User: Which surface of the target, a bacterial KOW domain-containing protein, does this nanobody cover?

Target: MSSKIQIGDHVKIHLGSKHGDKAGWYEGKVIKIDPYSKHRSFYWVELDESAQTILNIKQISVFNPKNIEKIEE

Starting nanobody: EVQLLESGGGEVQPGGSLRLSCAASGFTSDLPFMSWYRQAPGKQREWVSVITITGFAVYAESVKGRFTISRDNAKNTLYLQMSSLRAEDTAVYYCTSAKLGDVIYPNDADYWGQGTLVTVKP

Predicted complex (target, then binder):
């Protein structure tokens, strides 16, 4: 269970190299945390405007904790 | 192997309603997301809606407020309740599902059914 990431947090999410020229880090805000198991949740992230344009999607679900990091101010 | 079988398509008048069903079988792991797509004649396939295994749903803007996605995990069945149907909703509707992965797009579709035709008369 990741106790550090909560709804409303500003985060960056990682798309790996299988995403080709769209691979990299993108910023957004956590809008929902959907529990899957004791140690894993789906983190739904509403992407910022530039990421939405690049990825052509408003929201994305991150399951692997290695692919999401909280952005501290 | 994962099999998805749609039913419930047919002809309706504008403003009418239909309920689509999709029976899922043959999977060895959870189907975390199940979705509906549609393809109108001469157009590309278009994502309609997704529902997660816990019941969280997301809709395309074109159907928001008119369509309701649901699933019955005990029966492994996906539903789409369509209301206020319009001529532009005429399409073959496909049941789809995504595999578990590190990042899942709402419109991921790894498994596909054969489709069910919905016709809204002009």
């Amino acid at each position: 269970m990741s106790s550090k990431i909560q709804i409303g947090d500003h985060v960056k999410i990682h798309l790996g190299s299988k995403h080709g020229d769209k691979a990299g880090w993108y910023e957004g805000k956590v809008i929902k945390i959907d529990p899957y198991s004791k140690h894993r949740s789906f983190y739904w992230v509403e992407l910022d405007e530039s990421a939405q344009t690049i990825l052509n999607i408003k929201q994305i679900s991150v399951f692997n904790p290695k692919n999401i990091e909280k952005i501290e101010e | 192997e994962v099999q998805l079988l749609e039913s419930g398509g047919g002809e309706v008048q504008p403003g009418g309603s239909l309920r689509l069903s999709c029976a899922a079988s043959g999977f060895t792991s959870d189907l975390p997301f199940m979705s509906w797509y549609r393809q109108a004649p001469g157009k590309q396939r278009e994502w309609v809606s997704v529902i997660t295994i816990t019941g969280f749903a997301v809709y395309a803007e074109s159907v928001k407020g008119r369509f309701t996605i649901s699933r019955d995990n005990a029966k492994n069945t996906l539903y789409l309740q369509m209301s206020s149907l319009r001529a532009e909703d005429t399409a073959v509707y496909y049941c789809t599902s995504a595999k578990l992965g590190d990042v899942i797009y709402p419109n991921d579709a790894d498994y596909w059914g054969q489709g069910t035709l919905v016709t809204v008369k002009p």

Expert: It covers a surface made mostly of strands, including the target's aromatic Tyr36, Phe42 and Trp44, acidic Asp34, and the stretch from Ile57 to Asn64. All structures and binding outcomes here are computed, not measured. Numbering is sequential along each chain, without an antibody scheme.

User: In the binder's CDR3, Asp102 hydrogen-bonds to target Phe63 and Asn64, while Tyr105 contacts target Leu15, His19, Ile57 and Ile60. Asp102 to Ile with Tyr105 to Val would impair predicted recognition. True?

Expert: Not true; predicted recognition stays about steady. Ile102 only grazes target Lys18 and Ser61, and Val105 grazes target Ile60. The binder shifts, bringing its Pro32 and Phe33 against target Phe63, which may offset the losses. The start remains the running best.

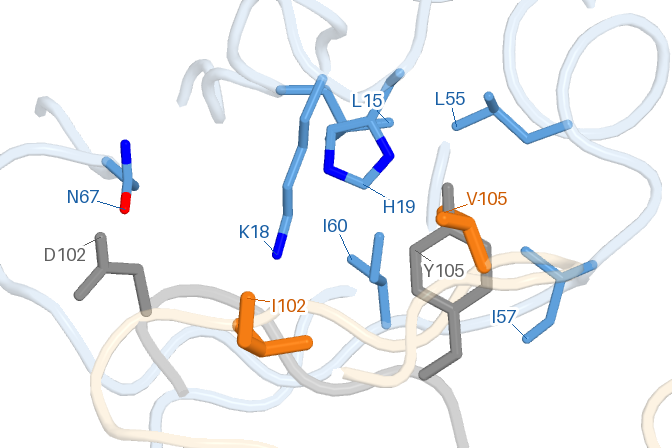
Asp102 to Ile and Tyr105 to Val, with old side chains gray, new ones orange, and target residues including Lys18 and Ile60 blue. Dashes in these pictures mark polar contacts in a single prediction; some don't hold up in repeat predictions, and the text doesn't count them.

User: Phe33 in CDR1 rests on target Phe42, Trp44 and Ser61. True or false: Phe33 to Ser weakens predicted binding.

Expert: False; predicted binding barely moves, and Phe33 stays. Serine makes no lasting contact, but the binder resettles with its Thr52 and Ile53 on target Phe42, possibly compensating.

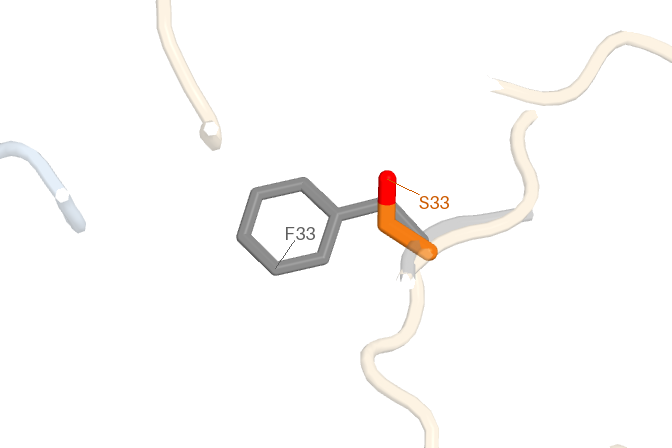
Phe33 to Ser, with the old binder laid onto the new pose.

User: Leu100 in CDR3 touches target Tyr36, Phe42 and Phe63. Would Leu100 to Tyr be expected to raise or lower binding?

Expert: Neither; binding is predicted to be about unchanged, so Leu100 stays. Tyrosine merely brushes target Arg40, Phe63 and Asn64, and the pose shifts, apparently trading old contacts for comparable ones.

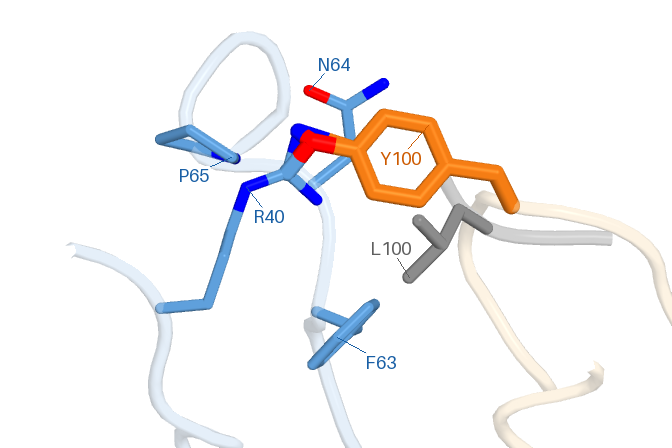
Leu100 to Tyr near target Arg40, Phe63 and Asn64, with the old binder laid onto the new pose.

User: Pro32 in CDR1 lies against target Phe42, and binder Asp102 bonds to target Phe63 and Asn64. Does Pro32 to Tyr with Asp102 to Leu strengthen the modelled hold?

Expert: No, predicted binding gets weaker. This mutant has no reliable placement, so contacts cannot explain the loss.

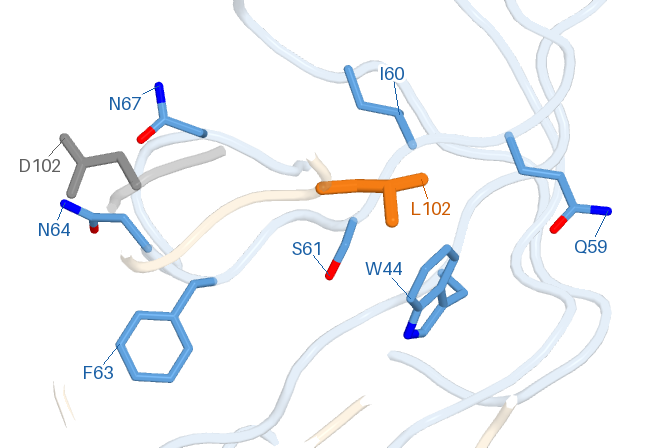
Asp102 to Leu, laid onto the earlier pose near target Phe63 and Asn64.

User: Binder Phe33 and Leu100 both touch target Phe42 and its aromatic neighbours. How does Phe33 to Arg with Leu100 to Val look?

Expert: Poor; computed binding deteriorates, and the pose is uncertain. Reduced hydrophobic cover is a possible cause, though neither replacement can be singled out.

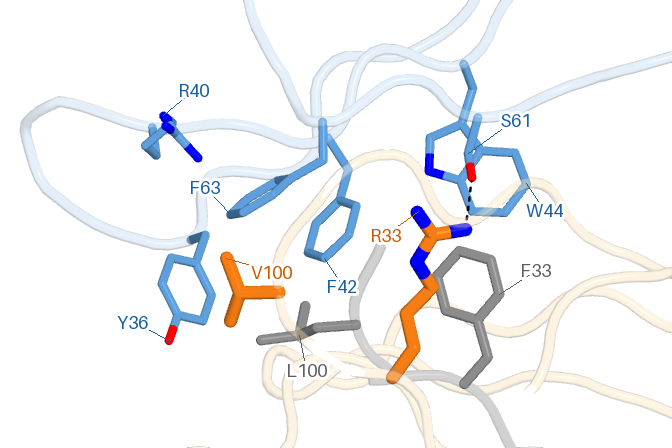
Phe33 to Arg and Leu100 to Val near target Tyr36, Phe42 and Trp44.

User: Thr54 in CDR2 hydrogen-bonds to target Asp34, and Asn107 in CDR3 grazes target Ile57. Thr54 to Asp with Asn107 to Gln would impair predicted recognition. True?

Expert: True, recognition is predicted to suffer. No dependable pose emerges. Repulsion between the new aspartate and target Asp34 is plausible, but Gln107 may also contribute.

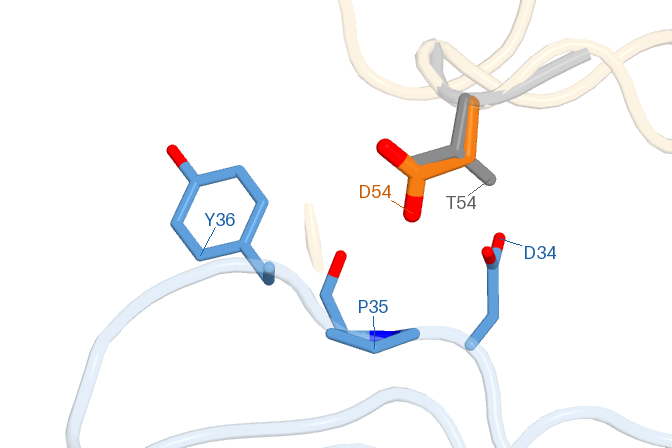
Thr54 to Asp, laid onto the earlier pose near target Asp34, Pro35 and Tyr36.

User: Binder Pro32 touches target Phe42, and Val58 in CDR2 touches target Trp44. True or false: Pro32 to Ala with Val58 to Leu weakens predicted binding.

Expert: False, predicted binding becomes far stronger, and this mutant is now the running best. Ala32 has no steady contact, while Leu58 reaches target Gln59 as well as Trp44. Removing proline may relax CDR1, or leucine may add packing; this pair cannot separate the two.

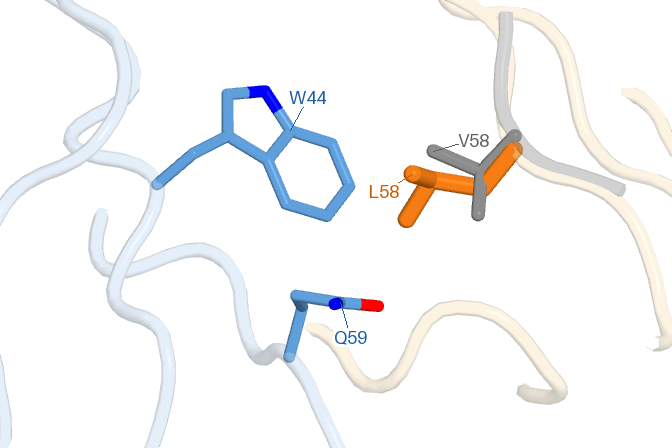
Val58 to Leu beside target Trp44 and Gln59.

User: Ile104 in CDR3 contacts target Phe42 and pairs backbones with target Ser61; binder Asn107 skims target Ile57. Would Ile104 to Ala with Asn107 to Tyr be expected to raise or lower binding?

Expert: Lower it sharply, the prediction says. The placement is unresolved, so lost packing at 104 and crowding at 107 are only guesses.

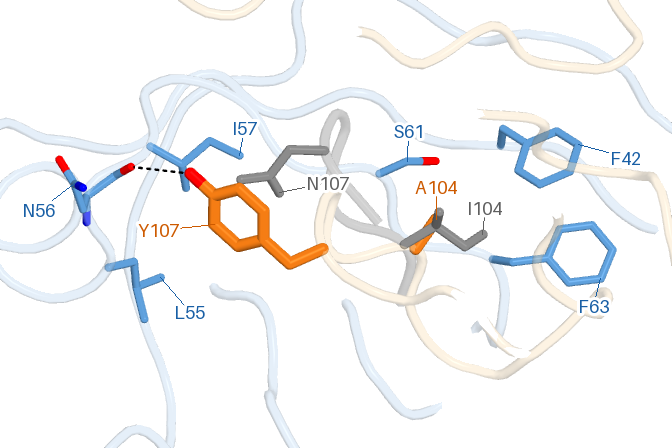
Ile104 to Ala and Asn107 to Tyr near target Phe42, Ile57 and Ser61.

User: Binder Gly101 brushes target Phe63, and Asp102 beside it pairs backbones with target Phe63 and Asn64. Does Gly101 to Pro with Asp102 to Pro strengthen the modelled hold?

Expert: No, predicted binding gets far weaker, with no trustworthy pose. Proline restricts the backbone and lacks an amide hydrogen, so two together could disrupt that pairing.

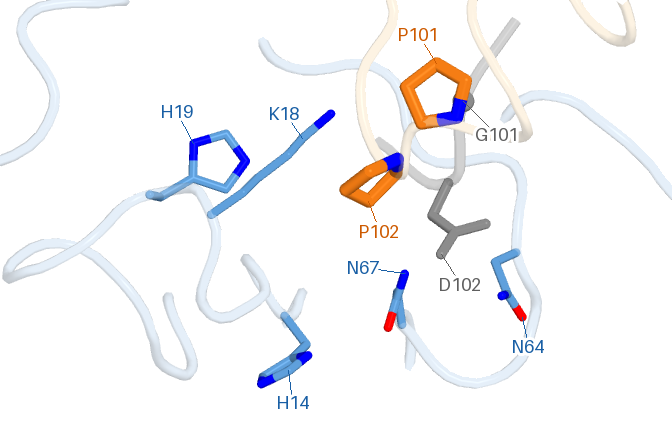
Gly101 to Pro and Asp102 to Pro near target Lys18, Asn64 and Asn67.

User: Beyond its backbone bonds, binder Asp102 also hydrogen-bonds to and leans on target Asn64. How does Asp102 to Gly look?

Expert: Poor; modelled binding deteriorates. Glycine keeps the backbone bonds but loses the other contacts with Asn64, suggesting that the side chain matters too.

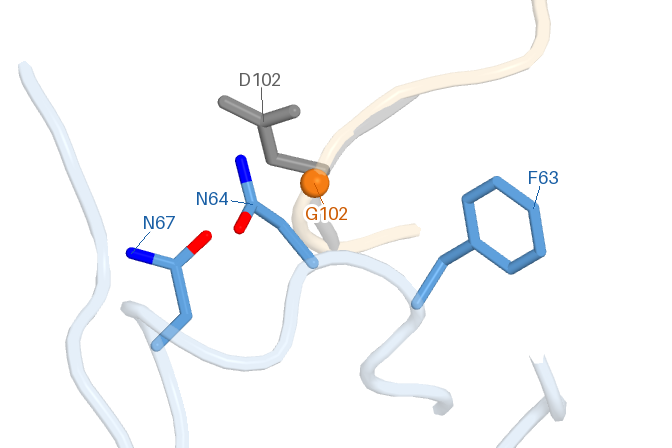
Asp102 to Gly beside target Phe63, Asn64 and Asn67.

User: Phe56 in CDR2 lies against target Lys32 and Trp44. Phe56 to Tyr would impair predicted recognition. True?

Expert: Not true; predicted recognition improves, and Tyr56 joins the running best. The ring keeps both contacts and adds a hydrogen bond to target Gln59, so the hydroxyl probably supplies the gain.

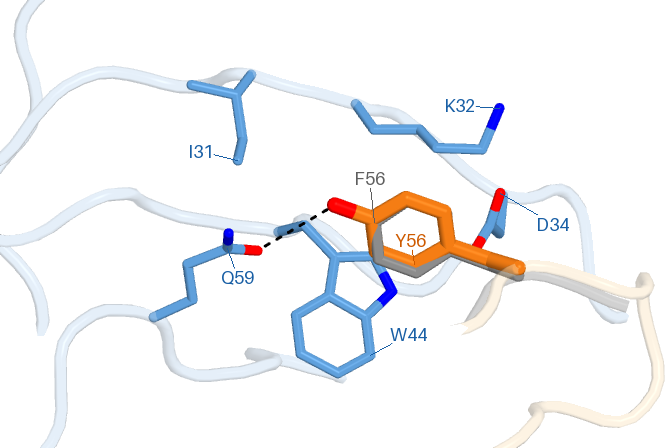
Phe56 to Tyr among target Lys32, Trp44 and Gln59.

User: Thr52 in CDR2 rests on target Trp44, and binder Asp102 holds target Phe63 and Asn64. True or false: Thr52 to Ser with Asp102 to Gly weakens predicted binding.

Expert: True, it is predicted to weaken. Ser52 only skims target Asp34, Gly102 keeps just the backbone bonds, and binder Tyr105 leaves target Ile57. Gly102 is unfavorable alone, so serine's share is unclear.

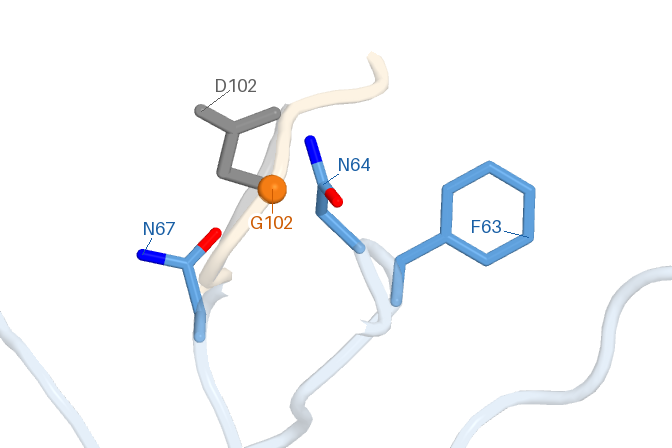
Asp102 to Gly in the double mutant, near target Phe63 and Asn64.

User: Binder Phe33 still covers target Phe42, Trp44 and Ser61. Relative to the running best, would Phe33 to Asn be expected to raise or lower binding?

Expert: Lower it greatly, by prediction, leaving no credible pose. The ring probably supports this arrangement. Serine's earlier tolerance comes with a shift that may be unavailable to this mutant.

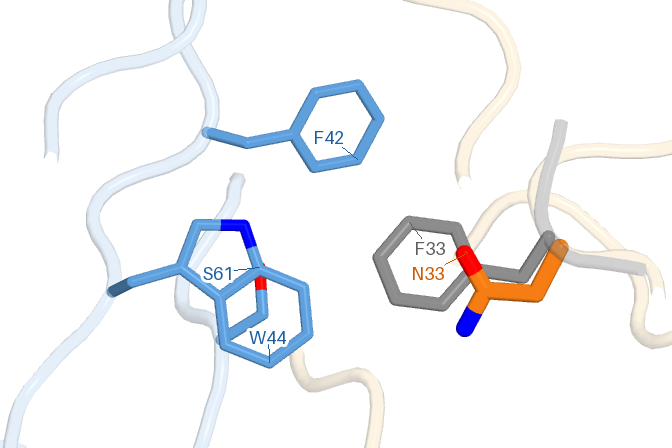
Phe33 to Asn near target Phe42, Trp44 and Ser61.

User: Binder Phe33 and Thr52 both touch target Trp44. Does Phe33 to Glu with Thr52 to Leu strengthen the modelled hold?

Expert: No, computed binding gets far weaker, and the binder cannot be placed reliably. Either charge against the aromatic patch or extra bulk at 52 could be responsible.

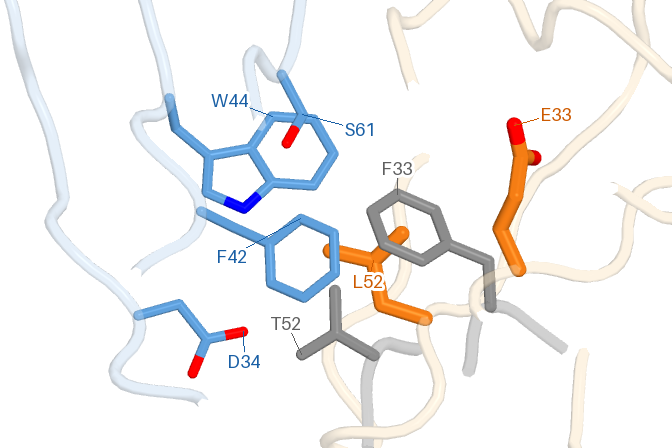
Phe33 to Glu and Thr52 to Leu near target Asp34, Phe42 and Trp44.

User: Binder Thr52 meets target Trp44, and binder Leu100 meets target Tyr36, Phe42 and Phe63. How does Thr52 to Ser with Leu100 to Ser look?

Expert: Very poor; predicted binding deteriorates steeply. The contacts are uncertain, but both replacements remove nonpolar surface that probably helps cover those rings.

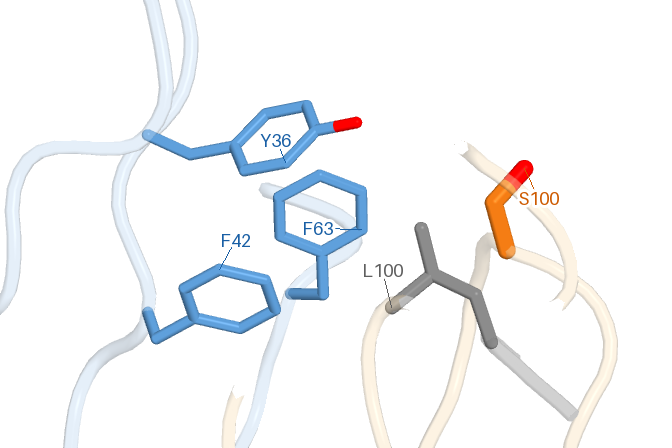
Leu100 to Ser near target Tyr36, Phe42 and Phe63.

User: Binder Thr54 touches and hydrogen-bonds to target Asp34. Thr54 to Gly would impair predicted recognition. True?

Expert: Not true; predicted recognition improves, and Gly54 is carried forward. It only brushes target Asp34 and Pro35, but binder Thr28 and Ala32 now reach target Tyr36, and binder Thr52 settles against Asp34. Glycine may let both loops sit closer, outweighing the lost bond.

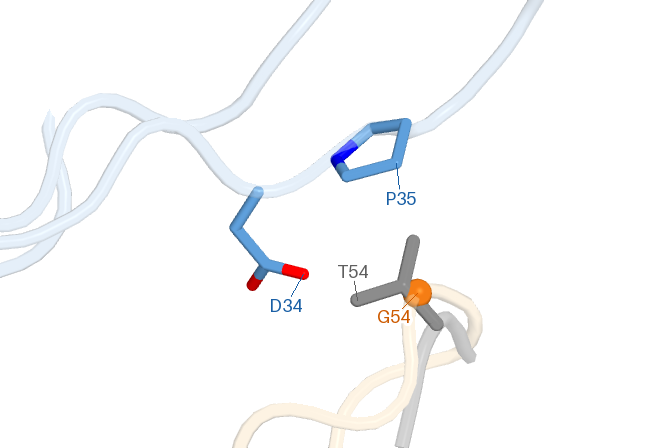
Thr54 to Gly beside target Asp34 and Pro35.

User: Binder Leu58 contacts target Trp44 and Gln59. True or false: Leu58 to Val weakens predicted binding.

Expert: False, predicted binding strengthens, making this the running best. Valine keeps both contacts, and the binder's framework Glu61 gains a salt bridge with target Lys58, although binder Thr28 leaves target Tyr36. The shorter side chain may allow a closer approach. This hints that Ala32 drives the earlier paired gain, though the surrounding residues now differ.

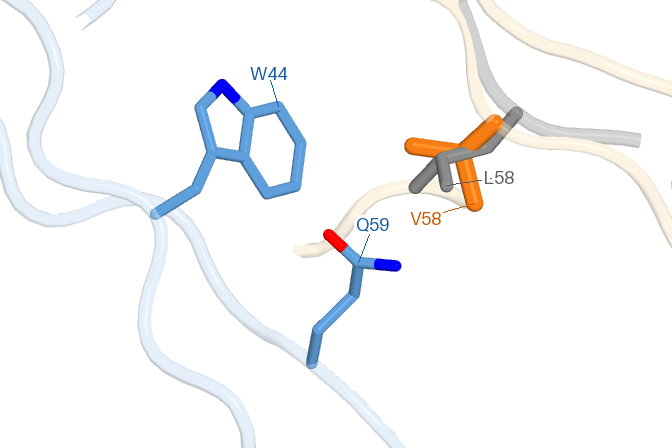
Leu58 to Val beside target Trp44 and Gln59.

User: Binder Asp102 retains its bonds to target Phe63 and Asn64. Does Asp102 to Ile alone strengthen the modelled hold?

Expert: No, predicted binding gets far weaker. Isoleucine loses those bonds and just grazes target Ser61, while binder Val103 leaves target Asn67. The earlier mutant with Ile102 also carries Val105 and shifts its pose, which may mask the cost.

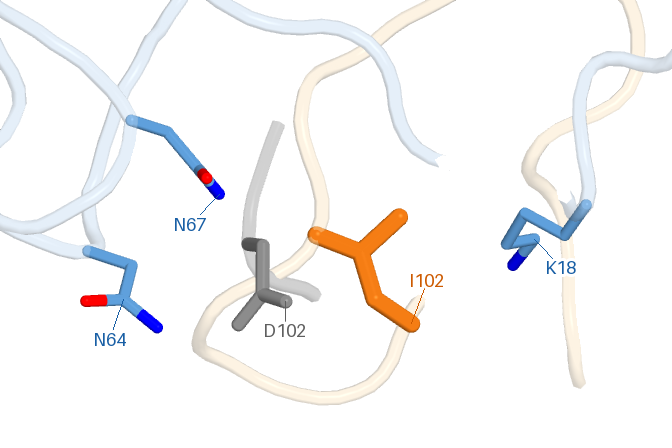
Asp102 to Ile near target Lys18, Asn64 and Asn67.

User: Which design ranks best overall, and what does this target want?

Expert: The best combines Pro32 to Ala, Thr54 to Gly and Phe56 to Tyr, with Val58 as at the start. Its interface is confidently modelled, and it is predicted to bind far better than the starting nanobody.

Sequence: EVQLLESGGGEVQPGGSLRLSCAASGFTSDLAFMSWYRQAPGKQREWVSVITIGGYAVYAESVKGRFTISRDNAKNTLYLQMSSLRAEDTAVYYCTSAKLGDVIYPNDADYWGQGTLVTVKP

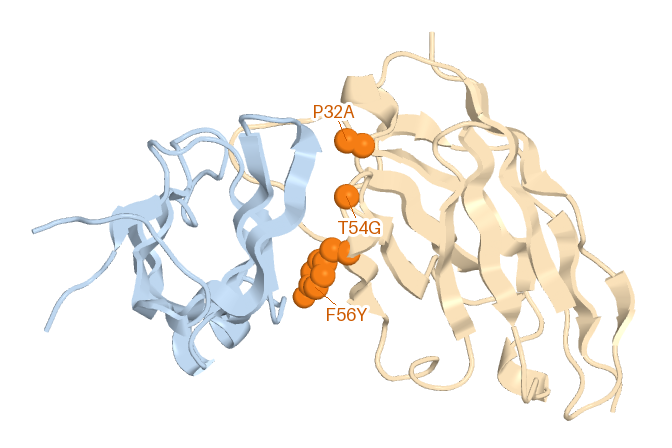
The whole final complex, with the target pale blue, the binder pale orange and side chains differing from the start as orange spheres.

The predictions favor hydrophobic cover for the target's aromatic patch: binder Phe33 on Phe42 and Trp44, and binder Leu100 on Tyr36, Phe42 and Phe63. In CDR3 they favor Asp102, whose backbone pairs with the target while its polar side chain engages target Asn64. Binder Val103, Ile104, Tyr105 and Pro106 add further packing, though none is varied alone.

In CDR2 they favor glycine at 54, tyrosine at 56 to bond with target Gln59, and compact valine at 58. Alanine probably suits position 32 in CDR1. They argue against glycine or isoleucine at 102 and asparagine at 33 in this pose. Less certainly, because the evidence comes from pairs, they disfavor prolines at 101 and 102, charge at 33, a smaller residue at 100 or 104, and an acid facing target Asp34.